Q: The target is the endoribonuclease toxin ChpB from Gammaproteobacteria: MKRPKLNRADIVRLNLSPTAGREQQGDFRPALILTPAAYNASGLAVIAPITQGGDFARYAGFAVPLSGTGTETQGVVLCNQIRTVDLEARGAKRIEAVPEVVIDDVLARVQALFE

The starting minibinder is: GETSQEKLEKLYKKVKRLKKKGKITEKEKKEVYKELGEISKNMIKELGKESVPISFVFAIALELNQ

Predicted complex (target, then binder):
């Protein structure tokens, strides 16, 4: 049975504490889904976190700003901090999708990490 | 049996062979992603954490879309 809920380019809000569970219910943060729905149907997704704070210069070419792209979600996609997460265990809820130009840029920068 | 890591390496090689044959169909891409997801899930069960080698996931995705 196929029930794709989340797709590549979706922004989700989910619990990003170190362990999946209920310990930090107030630690929900936005993240960009990088894997397509067919992968995510397993319950897993590769995500890049989105942050609104800090010194973006530290991320030197691996930070993709969302400002000016038309999204309601604000911040910067951290292309060098990708991780696999269990979507259900972390309570992922879809917010919106980013434009194609944004996801293409993010994926290109992630690719650069693996040369 | 075969470990999840070994299955992941075999899947990567399968994708490279599919590319040599020509353009990978959308059906083939979906099948590869489904298999990749199942391998990833079993790998997490084997390791007890969300520890999937992201490099393989991304490398396979790149091969499918080039």
């Amino acid at each position: 049975m196929k029930r794709p809920k989340l797709n590549r380019a979706d922004i989700v809000r989910l619990n990003l504490s170190p362990t999946a569970g209920r310990e930090q219910q107030g630690d929900f943060r936005p993240a960009l889904i990088l894997t397509p729905a067919a992968y995510n149907a397993s319950g897993l997704a590769v995500i890049a976190p989105i942050t609104q704070g800090g010194d973006f210069a530290r991320y030197a070419g691996f930070a993709v700003p969302l400002s000016g792209t038309g999204t309601e979600t604000q911040g910067v996609v951290l292309c060098n901090q990708i991780r696999t997460v269990d979507l259900e265990a972390r309570g992922a809820k879809r917010i919106e999708a980013v434009p194609e130009v944004v996801i293409d840029d993010v994926l290109a920068r992630v690719q650069a990490l693996f040369e | 049996g075969e470990t999840s890591q070994e299955k992941l390496e075999k899947l990567y090689k399968k994708v490279k062979r599919l590319k040599k044959k020509g353009k990978i169909t959308e059906k083939e891409k979906k099948e590869v992603y489904k298999e990749l997801g199942e391998i990833s899930k079993n790998m997490i069960k084997e390791l007890g954490k969300e520890s999937v080698p992201i490099s393989f996931v991304f490398a396979i995705a790149l091969e499918l879309n080039q």

A: All structures and binding changes here are computed predictions, not laboratory measurements.

Q: Is binding lost with Gly37 to Gln and Lys41 to Gln in the binder?

A: Yes, predicted binding declines. Both positions, on helix 2, originally graze target Ser42 and Leu44, and the mutant has no reliable placement. Glutamine may crowd the space glycine leaves, though the two effects cannot be separated.

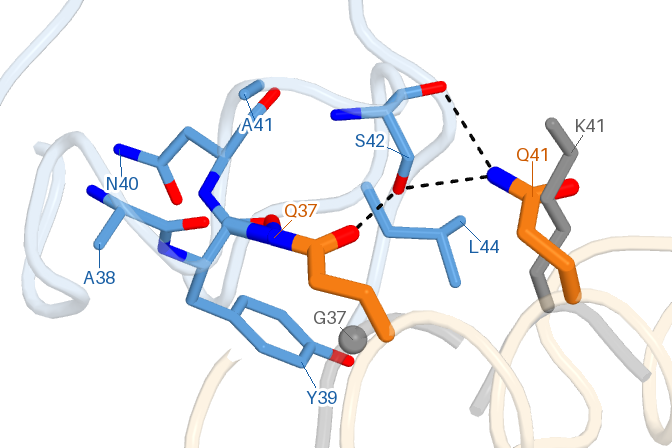
Gly37 to Gln and Lys41 to Gln, old side chains gray and new orange, with target residues including Tyr39, Ser42 and Leu44 in blue. Only one of the repeated predictions is pictured each time, with dashes for its possible hydrogen bonds; the description keeps to bonds found in a majority of the models.

Q: Would Leu36 to Trp with Lys41 to Thr hurt how this binder sticks?

A: Yes, it's predicted to hurt. Leu36, on helix 2, rests against target Tyr39, whereas the mutant's position is uncertain. Tryptophan may be too bulky, but threonine could also contribute.

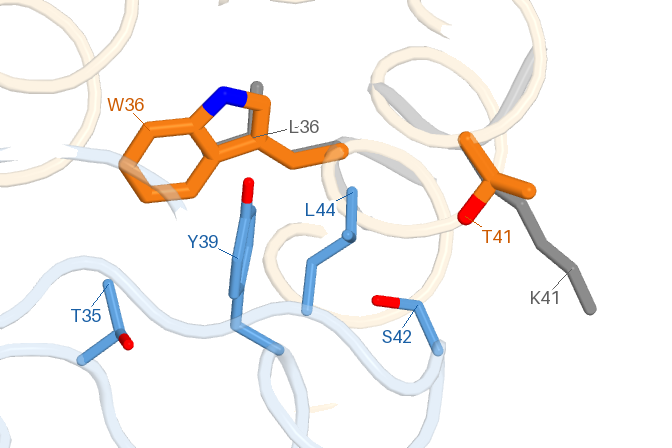
Leu36 to Trp and Lys41 to Thr, with target Tyr39, Ser42 and Leu44.

Q: Explain briefly how Glu50 to Lys changes binding.

A: It erodes predicted binding. This loop glutamate contacts target Val85, hydrogen-bonds to the backbone of target Asp86 and forms a salt bridge with target Arg90. No convincing complex emerges with lysine, whose positive charge probably repels that arginine.

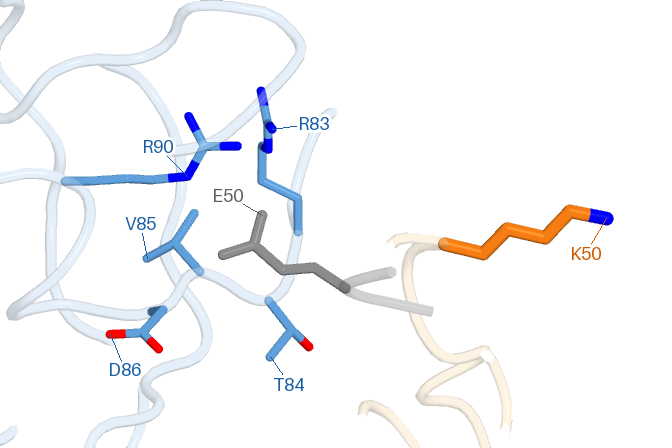
Glu50 to Lys, overlaid on the parent's pose, with target Val85, Asp86 and Arg90.

Q: Would the binder bind better or worse after Lys34 to Gln and Ile44 to Leu?

A: Neither, it should be similar. On helix 2, Gln34 fits closer to target Ala38 than lysine does, while the new leucine loosens contact with target Leu44. These shifts may cancel or matter little. The starting design remains the parent sequence.

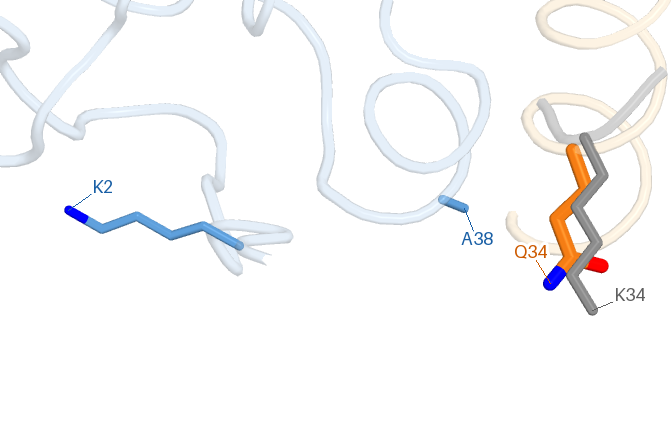
Lys34 to Gln, with target Lys2 and Ala38.

Q: Should the Gly37 to Tyr mutant bind worse than the parent sequence?

A: Yes, it's expected to bind worse. Glycine skims target Tyr39, Ser42 and Leu44, and the mutant cannot be placed with confidence. There is probably no room for a large ring.

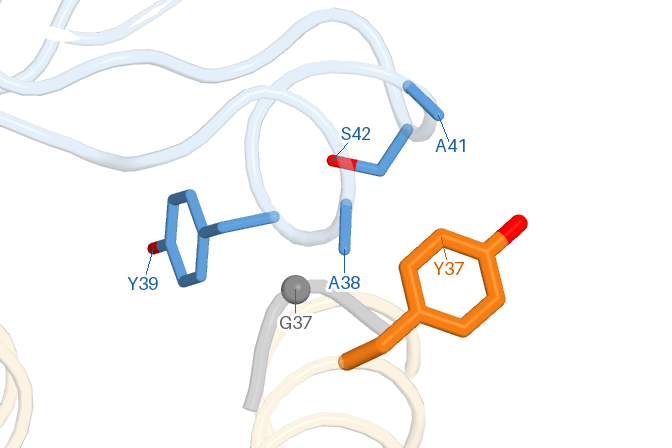
Gly37 to Tyr, with target Ala38, Tyr39 and Ser42.

Q: Does Ser40 to Tyr with Val52 to Ser weaken or strengthen binding?

A: It weakens modelled binding. In the parent sequence, Ser40 on helix 2 hydrogen-bonds to target Tyr39, and loop residue Val52 lies against target Thr84. The mutant's contacts are unresolved; crowding at 40 or lost packing at 52 could be responsible.

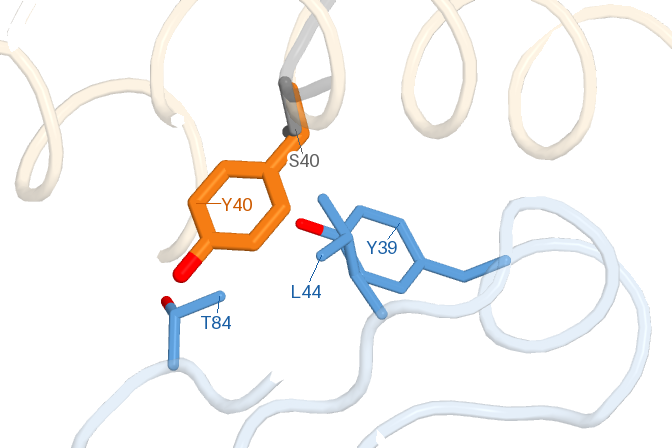
Ser40 to Tyr, overlaid on the parent's pose, with target Tyr39, Leu44 and Thr84.

Q: Is binding lost with Tyr33 to Phe and Gly37 to Ala?

A: No, it's predicted to be preserved, though the mutant's placement is doubtful. Tyr33, on helix 2, covers target Pro36, Ala38 and Tyr39 and hydrogen-bonds to target Arg8. Phenylalanine keeps the ring and alanine adds only a methyl group, which may explain the tolerance. Neither is kept.

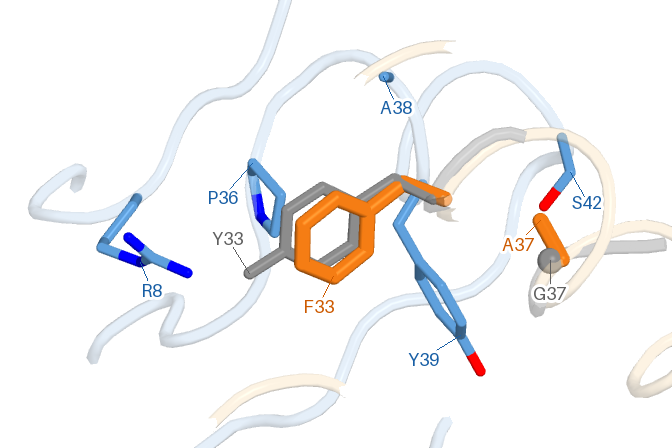
Tyr33 to Phe and Gly37 to Ala, with target Arg8, Pro36 and Tyr39.

Q: Would Val52 to Ser alone hurt binding?

A: Yes, it's predicted to hurt, and no dependable arrangement emerges. Small, polar serine probably cannot replace valine's nonpolar contact with target Thr84. The earlier decline therefore need not come from Ser40 to Tyr.

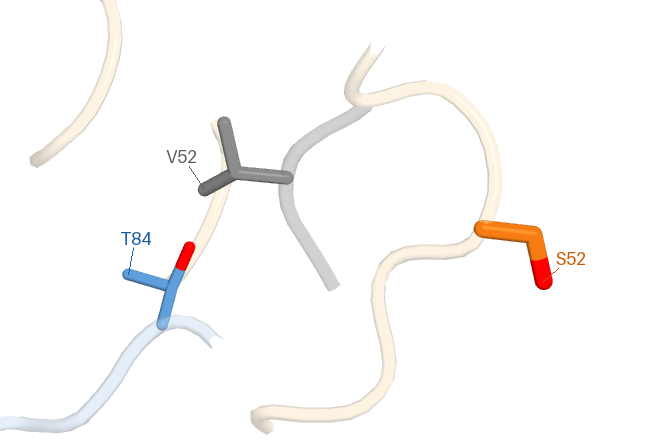
Val52 to Ser, overlaid on the parent's pose, with target Thr84.

Q: Explain how Lys30 to Glu with Ile54 to Leu changes binding.

A: It greatly boosts predicted binding, and this mutant becomes the parent sequence. Glu30, on helix 2, settles against target Ala38, which lysine only brushes. Leu54, on helix 3, retains the hydrophobic contacts with target Val46 and Ile82 but leaves target Arg83.

Elsewhere, binder Lys41 gains a salt bridge with target Asp86, binder Val57 meets target Tyr39, and binder Pro53 replaces Val52 against target Thr84. The binder may seat better overall, but neither substitution can be credited alone.

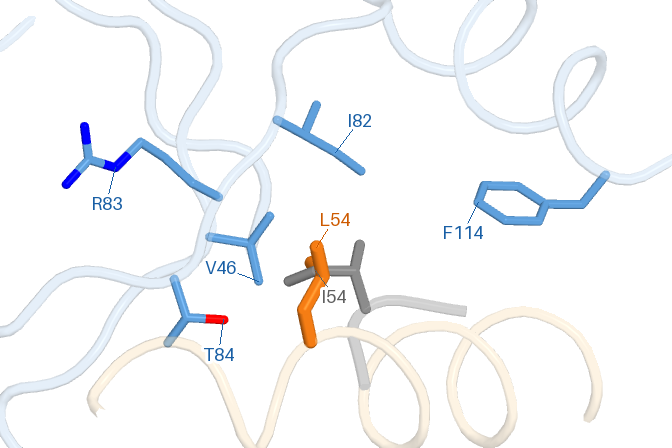
Ile54 to Leu, with target Val46, Ile82 and Arg83.

Q: Would binding be better or worse after Glu50 to Asp?

A: Far worse, by prediction, with no trustworthy placement. Aspartate keeps the charge but is one carbon shorter, perhaps too short to engage both Arg90 and the Asp86 backbone on the target.

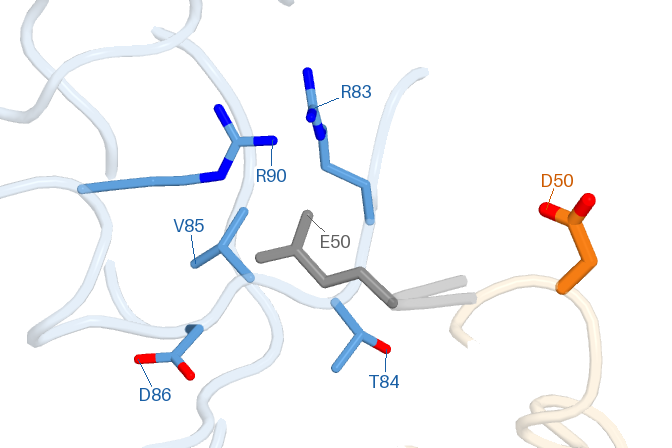
Glu50 to Asp, overlaid on the parent's pose, with target Asp86 and Arg90.

Q: Should the Ile44 to Val mutant bind worse than the parent sequence?

A: No, it should bind far better, and it becomes the new parent sequence. The smaller valine only grazes target Leu44, where isoleucine packs. Binder Glu30 also loses its packing against target Ala38, as does binder Lys41 against target Ser42 and Leu44. These losses don't explain the gain.

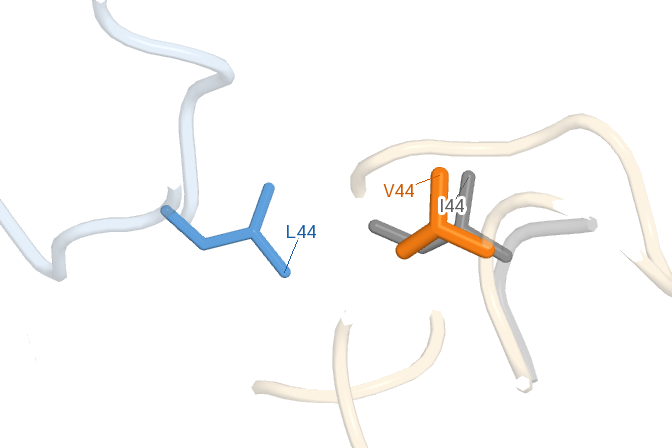
Ile44 to Val, with target Leu44.

Q: Does Gly37 to Gln with Lys41 to His weaken or strengthen binding?

A: It sharply weakens computed binding. Light contacts around target Ser42 give way to an uncertain complex. Histidine's share is unknown, but the result again suggests little room at binder position 37.

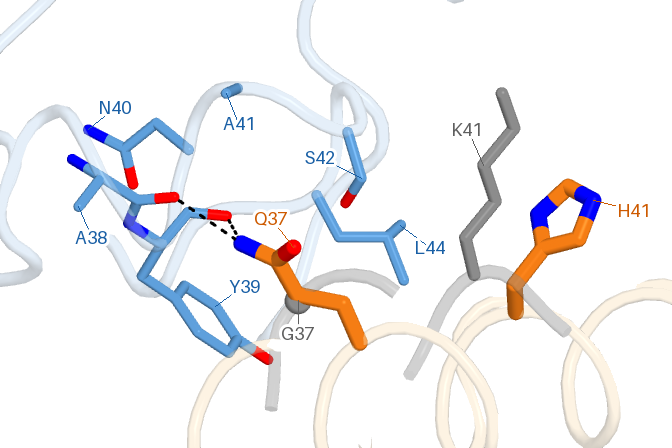
Gly37 to Gln and Lys41 to His, with target Tyr39, Ser42 and Leu44.

Q: Is binding lost with Tyr33 to Ile?

A: Yes, predicted binding declines steeply, although isoleucine still touches target Pro36, Ala38 and Tyr39. Among other shifts, binder Glu50 gains a salt bridge with target Arg83, while binder Pro53 and Val57 lose their packing. The contacts give no clear explanation; a flat ring may suit this patch better than a branched chain.

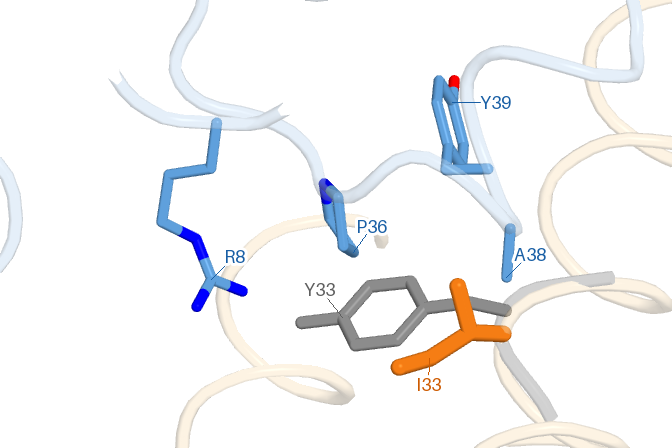
Tyr33 to Ile, with target Pro36, Ala38 and Tyr39.

Q: Would Ala61 to Thr with Leu62 to Arg hurt how the binder sticks?

A: No, it should help, actually, and both helix 3 substitutions join the parent sequence. Leu62 only brushes target Gln111 and Phe114, whereas arginine hydrogen-bonds to that glutamine and forms a salt bridge with target Glu115. Thr61 lightly touches target Arg8 and Gln111, where alanine has no stable contact. Binder Leu54 and Ser55 also gain packing against target Phe114. The charge pairing is a plausible cause, but it is not isolated.

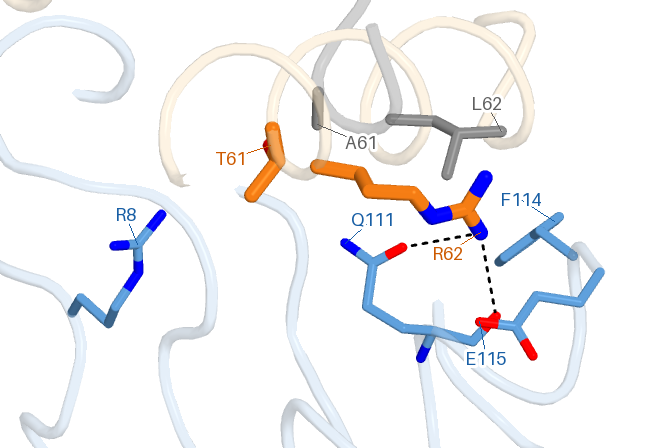
Ala61 to Thr and Leu62 to Arg, with target Arg8, Gln111 and Glu115.

Q: Explain how Glu30 to Ala with Glu50 to Gln changes binding.

A: It severely erodes predicted binding and leaves the binder's position unclear. Glu30 only skims target Ala38 in the parent sequence, so the likelier cause is that neutral Gln50 cannot form the salt bridge with target Arg90.

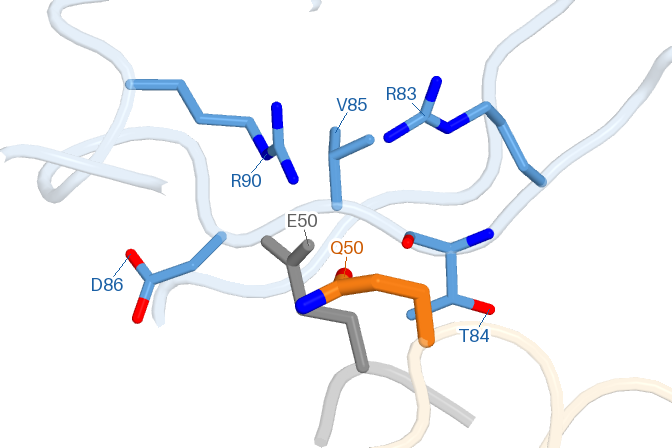
Glu50 to Gln, with target Val85, Asp86 and Arg90.

Q: Would binding be better or worse after Tyr33 to Phe and Glu63 to Val?

A: Neither, it should be similar, so the parent sequence stands. Phe33 loses the hydrogen bond to target Arg8 but still covers target Pro36, Ala38 and Tyr39, suggesting the ring matters more than the hydroxyl. Position 63, on helix 3, makes no lasting target contact either way.

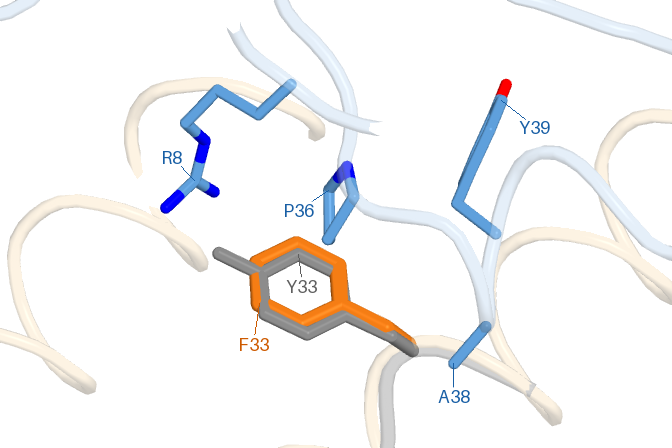
Tyr33 to Phe, with target Arg8, Pro36 and Tyr39.

Q: Which design ranks best overall?

A: The one carrying Lys30 to Glu, Ile44 to Val, Ile54 to Leu, Ala61 to Thr and Leu62 to Arg. Its interface is confidently modelled, and it is predicted to bind far better than the start: GETSQEKLEKLYKKVKRLKKKGKITEKEKEEVYKELGEISKNMVKELGKESVPLSFVFAITRELNQ

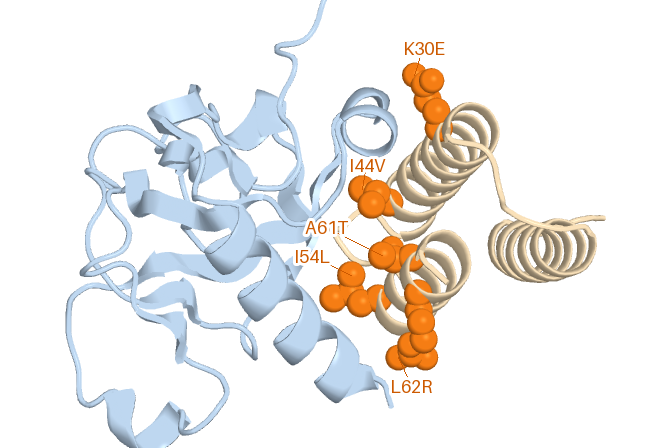
The final complex, target pale blue and binder pale orange, with side chains that differ from the start as orange spheres.

Q: What does this target want from a binder?

A: On binder helix 2, the predictions favor an aromatic ring at 33, a tiny residue at 37 and valine at 44, with Leu36 and Ser40 meeting target Tyr39. In the loop, they favor valine at 52 and glutamate at 50, apparently for both its charge and its reach toward target Arg90.

On helix 3, the favored design sets hydrophobic Leu54 and Phe58 against target Val46, Ile82 and Phe114, and positive Arg62 beside target Glu115. The predictions argue against bulk at binder position 37, isoleucine at 33, serine at 52, and shortening Glu50 or changing its charge.